The target is a START-like domain-containing protein from Flavobacteriales, possibly one domain of it: MADKQKIELEFSVKSSVRILYQCLSTSTGLSEWFADDVTIKNDQARFEWDGSVEEAKILGKKQDLFIKYQMLEDEGTDYYFEFAIRIDPLTGDVGLFVTDFAEEDEVDEQSRLWESQINELRHILGG

The starting binder is a 113-residue nanobody: EVQLVESGGGVVQPGGSLRLSCVASRITYSLYYMAWYRQTPGNQRDWLATIIRRDRSFYADSVKGRFTVSRDNAKNTVYLQMNSLRPEDTALYYCRDRTHNYWGQGTLVTVSS

Here is the predicted structure of the unmutated complex.
Amino acid sequence: MADKQKIELEFSVKSSVRILYQCLSTSTGLSEWFADDVTIKNDQARFEWDGSVEEAKILGKKQDLFIKYQMLEDEGTDYYFEFAIRIDPLTGDVGLFVTDFAEEDEVDEQSRLWESQINELRHILGG
Amino acid sequence: EVQLVESGGGVVQPGGSLRLSCVASRITYSLYYMAWYRQTPGNQRDWLATIIRRDRSFYADSVKGRFTVSRDNAKNTVYLQMNSLRPEDTALYYCRDRTHNYWGQGTLVTVSS
């Protein structure tokens, strides 16, 4: 059984905490940058990329602080992905923290995918 | 079931160029999340390049500026353009569908004088 490695990434984002959280936690918000279409209902999420559908459940959330998702293929494991929002005490900048898991030989690619996706989010947020 | 078939490998001198192709076997197969890897004997596979939706692409540091990934959906094909090849680029090159976790059989690239 291959164990996945934890990925922890930090990005500065120019946005209010509330607007950023809406982009991370709502059907409309996630559809702007994360996937072609997203439907969230009853703590379940449906993501669509170019006709391919993936489903996840929301393992936990707290308004303006974090939201944690688990893809159905990871059900029963300790693997998940999470968005967390913090204010950098040194700069006052809004920080977006991404946690994910990937196999050892996929960590670099997965990290670069997150960078690409967060850059798209920055464009949606105007900066 | 989908098969991914790589081609375009061969022997080339240092500084040369090759273009690899990866063709998917089904006409309506989506190539929206495709990656290239390579492997040398006795080592794990190394990720090289990925292309995603809207033709956005990103690269491992070892090949950035020398390799370019692209896609032609009409031909169900993803390409890897490799320029300024070095002996250390000698490897078996694989394409991979990252969405469905399909791998091709590989195409061999040898860079030697």

The site is largely acidic. A helical stretch of the target carries E109, R112, L113, S116 and E120, with E106 in the loop before it, while strands and a loop supply D36, W49, D50, S52 and E54. Numbering is sequential along each chain and follows no antibody scheme.

All structures and outcomes here are computed predictions, untested by experiment. Each trial mutates the parent, meaning the best design so far.

Q: Trial 1 puts R56K+Y59L into CDR2. What happens?

A: The modelled interaction gets weaker. In the parent, R56 hydrogen-bonds to target S116 and Q117 and forms a salt bridge with E120, while Y59 bonds to target R112 through its backbone. Lysine keeps the charge but may not reproduce arginine's spread of hydrogen bonds. The variant has no reliable pose to check this against.

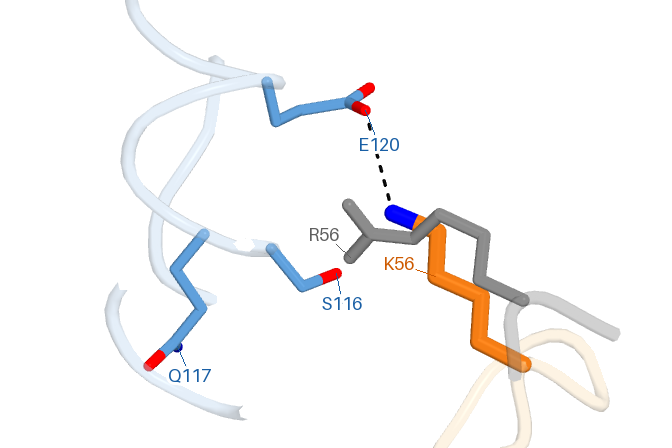
R56K beside target S116, Q117 and E120, with the old side chain gray, the new one orange and target residues blue. The close-ups each come from a single predicted structure, whose polar contacts are dashed; only those that persist from model to model count as bonds in the text.

Q: How does F58H+Y59D fare in trial 2?

A: It brings a large predicted loss. Binder F58 lies against target R112, L113 and S116, and the variant cannot be placed with confidence. A more polar histidine may suit that surface poorly, though Y59D could also be responsible.

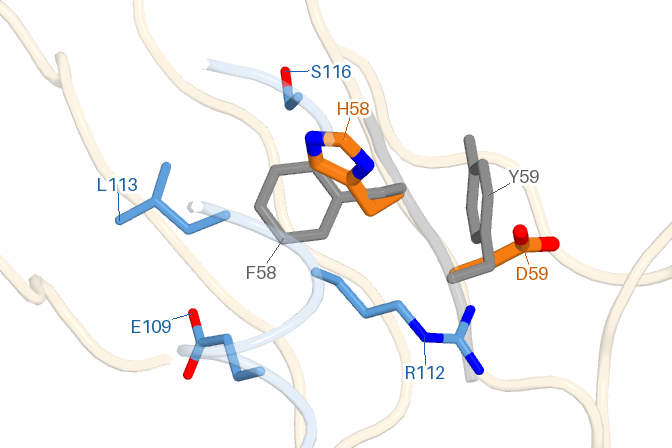
F58H+Y59D laid onto the parent's pose, near target R112, L113 and S116.

Q: What about Y32R+F58P, in trial 3?

A: The modelled interaction becomes much weaker, leaving no dependable pose. Two aromatic rings go at once: F58 on the target helix, and CDR1's Y32 on target W49, D50 and S52. Proline may also distort the binder's backbone.

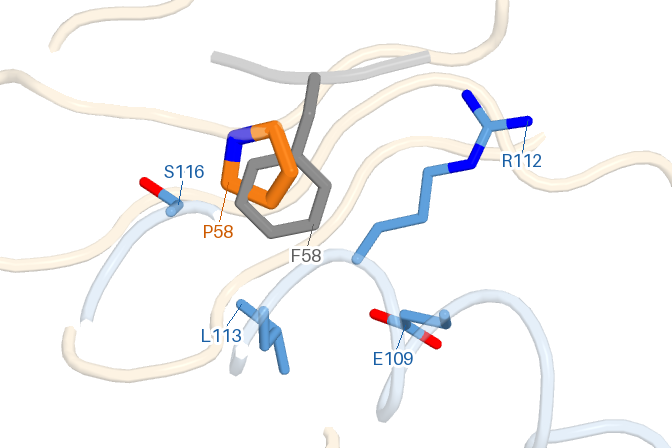
F58P opposite target R112, L113 and S116.

Q: Trial 4 makes R98H+H100P in CDR3. What follows?

A: A large predicted gain makes this the new parent. Binder R98 forms salt bridges with target E106 and E109 and a hydrogen bond to Q110. H98 simply hydrogen-bonds to and rests against E109, which now also packs with framework Y37. Binder position 100 has no steady contact before or after. The compact histidine may fit better, or proline may stiffen the loop; the trial cannot separate the two.

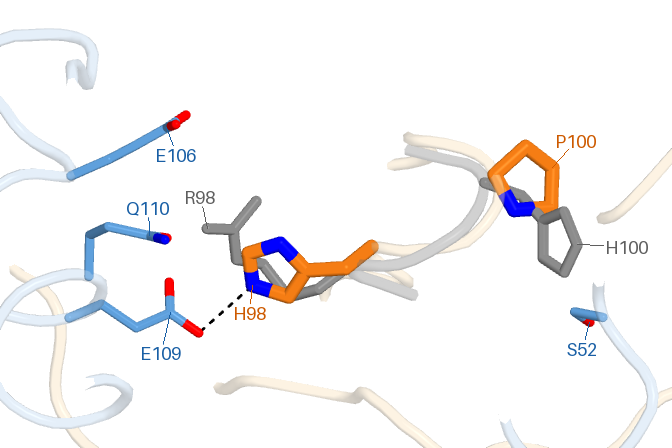
R98H+H100P with target E106, E109 and Q110.

Q: What does T50S+F58Y do in trial 5?

A: The predicted loss is large, and the binder's placement becomes uncertain. CDR2's T50 both hydrogen-bonds to and packs against target E109. Serine drops a methyl group there, while tyrosine adds a hydroxyl to the ring facing the helix. Such small changes suggest a close fit at one or both positions.

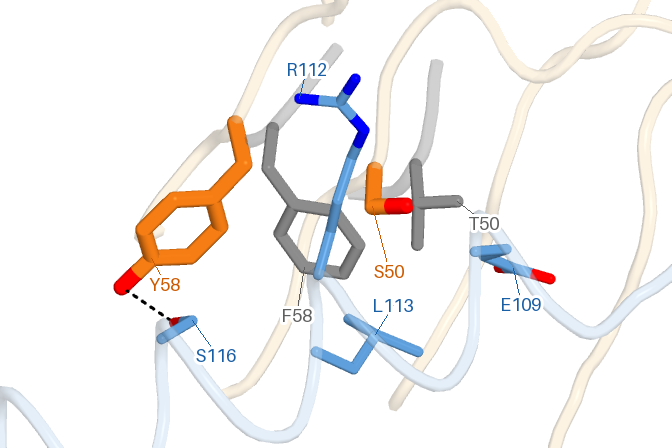
T50S+F58Y near target E109, R112, L113 and S116.

Q: And T50L+R96S, in trial 6?

A: The modelled interaction weakens sharply, with no trustworthy pose. Leucine cannot make T50's side-chain hydrogen bond to target E109, and serine cannot replace the salt bridge from CDR3's R96 to target E106. Either could leave an acidic group short of a partner.

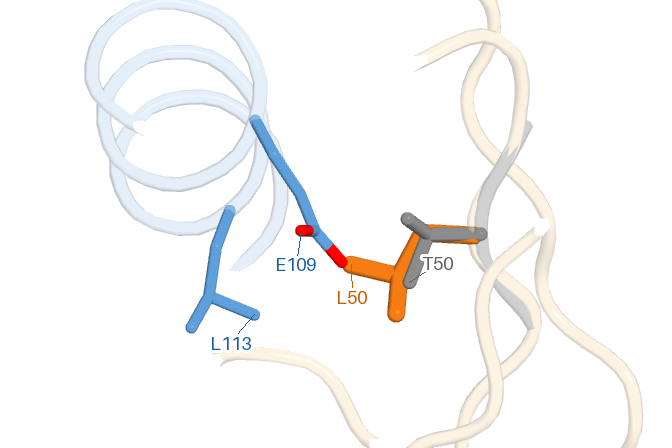
T50L laid onto the parent's pose, beside target E109 and L113.

Q: Trial 7 combines Y32K+R96M. How does it compare?

A: It gives a large predicted loss. Lysine removes the ring lying on target W49, and methionine removes the charge paired with target E106. The new contacts cannot be read reliably, but a positive charge near target D50 evidently does not rescue the pair.

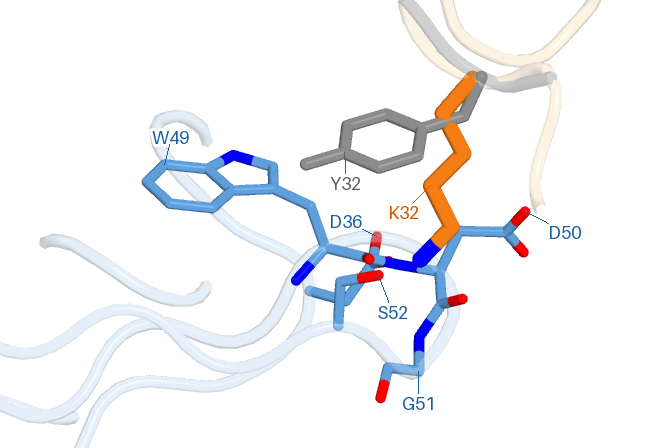
Y32K laid onto the parent's pose, near target W49, D50 and S52.

Q: What comes of T28H+T99H in trial 8?

A: The modelled interaction gets stronger, and both mutations carry forward. Neither threonine has a steady target contact. In CDR3, H99 now reaches target E54, packing against it and forming a hydrogen bond, while binder Y37 gains contact with target E106. H28 in CDR1 finds no steady partner, so H99 looks the likelier contributor, though it is not tested alone.

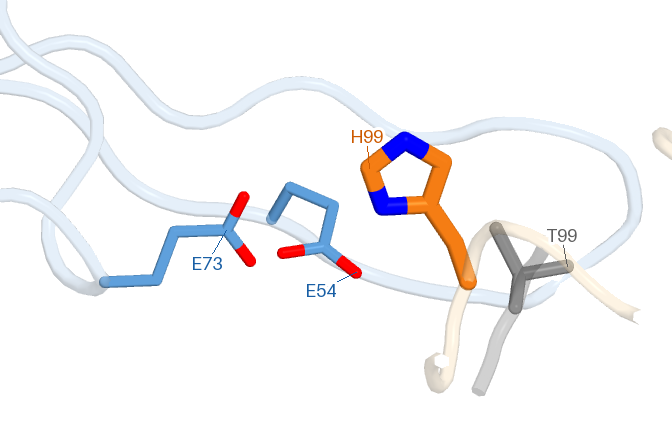
T99H with target E54 and E73.

Q: Where does S30E+T50I lead in trial 9?

A: To a large predicted loss. Isoleucine still packs against target E109 but cannot hydrogen-bond to it, which suggests threonine's hydroxyl matters. CDR1's E30 bonds to target D50 through its backbone, while bringing a like charge nearby. Binder Y32 also leaves target W49 and S52, and new contacts, including a salt bridge from R96 to target E109, do not compensate.

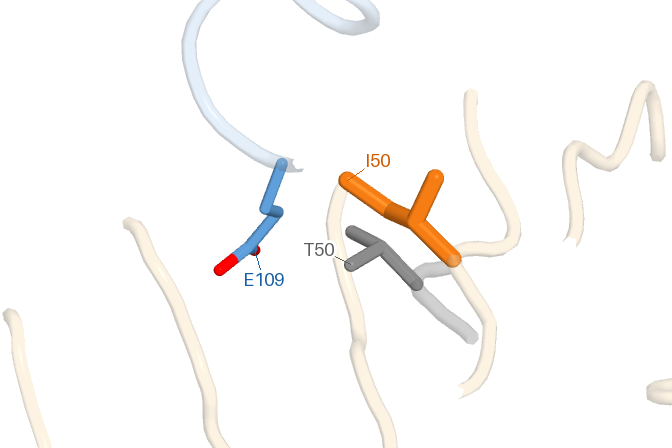
T50I beside target E109.

Q: Trial 10 makes T50P+F58Y. What is the effect?

A: The modelled interaction is much weaker, and no convincing pose emerges. Proline removes the hydroxyl that bonds to target E109 and may disturb the binder's strand. F58Y appears here and in trial 5, both times with a T50 mutation, so its own effect is unknown.

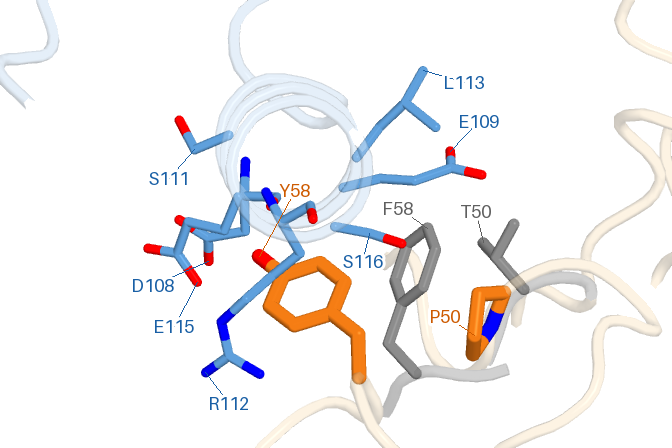
T50P+F58Y laid onto the parent's pose, near target E109, R112, L113 and S116.

Q: How does H98R+H99A do in trial 11?

A: The result is a large predicted loss. Binder R98 recovers its salt bridges with target E106 and E109, but A99 gives up target E54 and only grazes S52. Binder R53 also comes off target W49. Even on an acidic surface, extra salt bridges do not guarantee a better design.

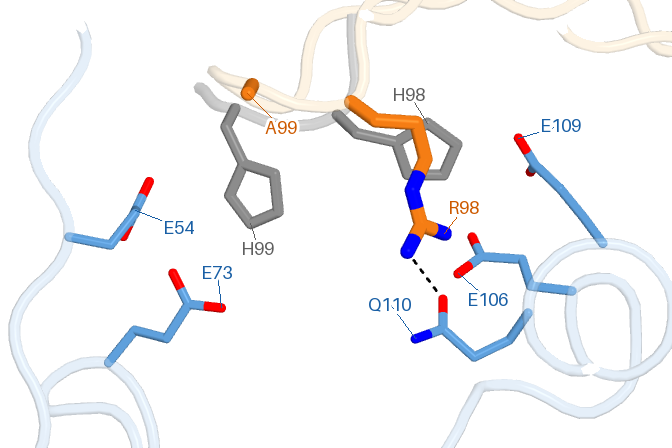
H98R+H99A with target E54, E106, E109 and Q110.

Q: What happens with A35H+R56H in trial 12?

A: The modelled interaction gets far weaker, and the pose is unresolved. Binder A35 just brushes target E109, so histidine may crowd that spot. At binder position 56, a shorter, mostly neutral histidine is unlikely to keep arginine's links to target Q117 and E120.

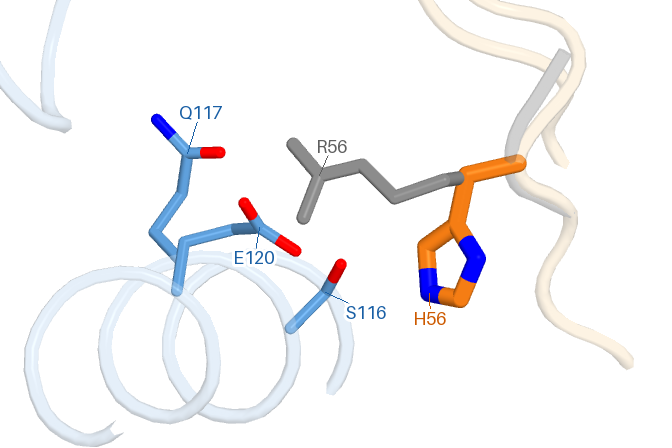
R56H laid onto the parent's pose, near target S116, Q117 and E120.

Q: Trial 13 pairs I52V+H98W. How does that go?

A: It produces a large predicted loss. Binder W98 keeps the hydrogen bond to target E109 and spreads onto Q110 and L113, while V52 in CDR2 only skims target L113, where isoleucine packs. The pose shifts, and binder Y32 and Y33 lose packing contacts. Tryptophan's bulk may win local contact at the expense of the overall fit.

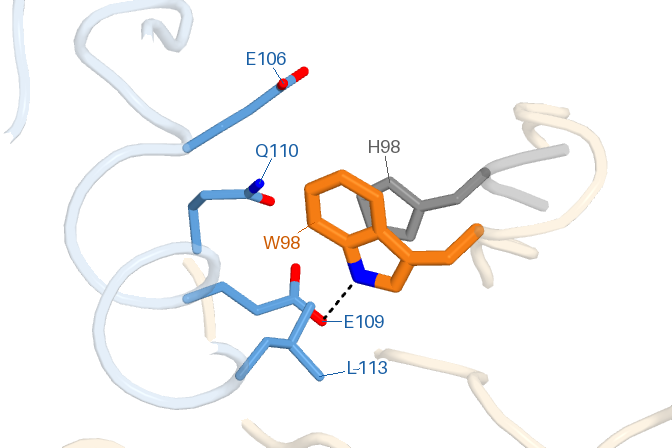
H98W among target E106, E109, Q110 and L113.

Q: What does Y32N+I52Q bring in trial 14?

A: A predicted gain, and this becomes the parent. N32 exchanges tyrosine's packing for a backbone hydrogen bond to target D50. Its CDR1 neighbours join in: L31 bonds to D50 through its backbone, Y29 meets target G51, and Y33 leaves target L113 and hydrogen-bonds to D36. Q52 only lightly touches the helix, and binder R56 loses its bond to target Q117. The smaller asparagine may let CDR1 settle around the D50 loop, although I52Q could contribute.

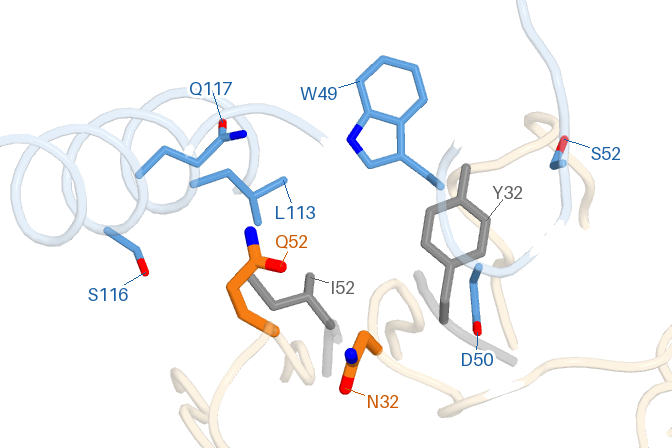
Y32N+I52Q with target W49, D50, S52, L113, S116 and Q117.

Q: And L31F+Y33S, in trial 15?

A: The modelled interaction is about unchanged, so the parent stays. Binder F31 switches its backbone bond from target D50 to D36 and lies against target E32, W33, F34, A35 and E120. Binder S33 loses tyrosine's contacts with target D36, W49 and D50, and merely brushes L113. The ring gained may offset the ring lost.

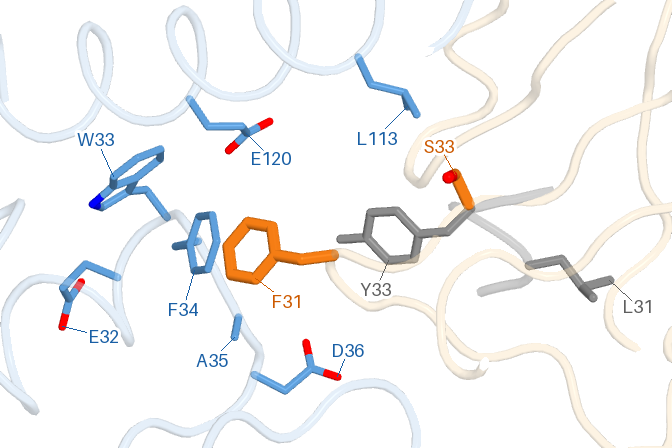
L31F+Y33S near target W33, F34, D36 and L113, with the parent laid onto the new pose.

Q: Trial 16 makes H28Y+H99Q. What results?

A: There is a large predicted loss. In this parent, H99 packs against target W49 and E54 and hydrogen-bonds to E54. Glutamine keeps only W49, despite being able to donate hydrogen bonds, so the ring's geometry may matter. Y28 loses a faint contact with target D50, and the new CDR1 contacts made by Y29, L31 and Y33 in trial 14 disappear.

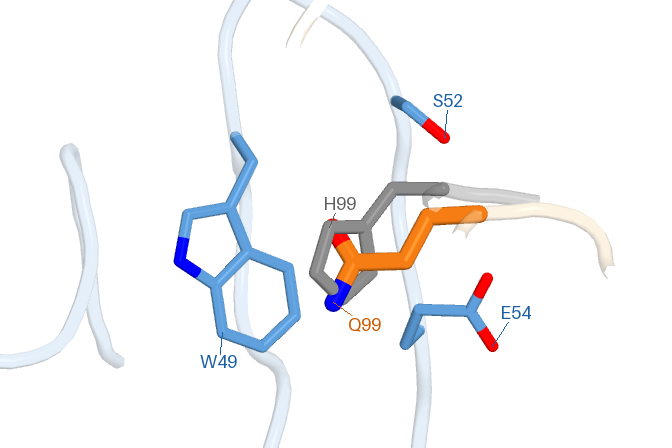
H99Q beside target W49, S52 and E54.

Q: How about H28T+H99V, in trial 17?

A: The modelled interaction weakens greatly. Binder T28 grazes target D50 much as histidine does, while V99 keeps target W49 but loses E54. Binder F58 also slips off target S116. Alanine, glutamine and valine at 99 all forfeit E54, which points to that contact, though each comes with a second mutation.

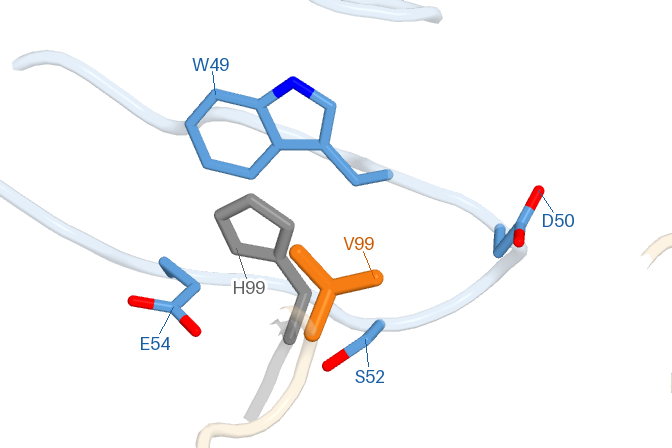
H99V beside target W49, D50, S52 and E54.

Q: What is the effect of R26L+R53K in trial 18?

A: The prediction is essentially level, and the parent is kept. Binder position 26 has no steady contact either way. CDR2's R53 bonds to the backbone of target A35 and pairs with E120, whereas K53 pairs with target D36. One salt bridge may stand in for the other, even though binder Y29 and L31 lose contacts.

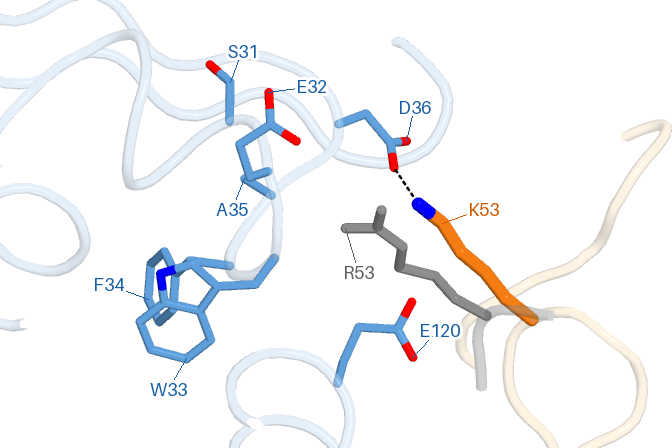
R53K near target A35, D36 and E120.

The best design is the one from trial 14. It carries T28H+Y32N+I52Q+R98H+T99H+H100P and shows a large predicted gain over the start, with a confidently modelled interface: EVQLVESGGGVVQPGGSLRLSCVASRIHYSLNYMAWYRQTPGNQRDWLATIQRRDRSFYADSVKGRFTVSRDNAKNTVYLQMNSLRPEDTALYYCRDHHPNYWGQGTLVTVSS

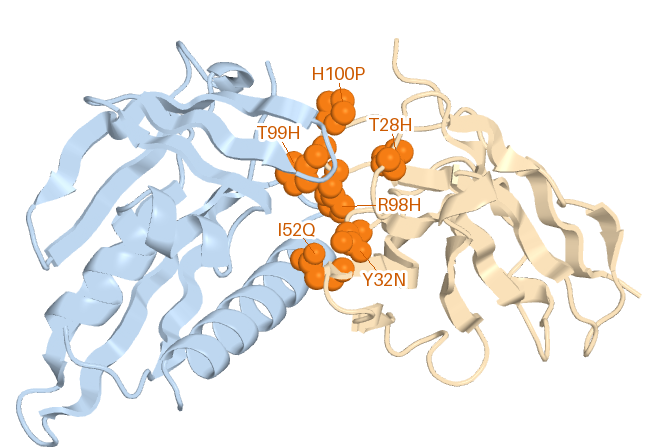
The final complex, with the target pale blue, the binder pale orange and side chains that differ from the start as orange spheres.

So what does this target want? On its helix, the predictions favor a close, polar fit around E109, supplied by binder Y37, T50, R96 and H98. Beside these, aromatic W47 and F58 lie against target R112. Framework Q44 and R45 meet the target's acidic loop from E104 to E106, and binder R53 and R54 pair with target E120, with lysine apparently tolerated at 53.

Across the site, the predictions favor histidine at binder position 99, reaching target W49 and E54, and a CDR1 whose backbone hydrogen-bonds to target D50. Asparagine at 32 suits that arrangement, arriving together with glutamine at 52, just as histidine at 98 arrives with proline at 100.

They argue against replacing binder T50, R56, F58, R96 or H99, and against long or bulky arginine or tryptophan at 98. Every trial changes two residues, so these preferences are inferences, but together they favor shape and well-placed hydrogen bonds over simply adding positive charge.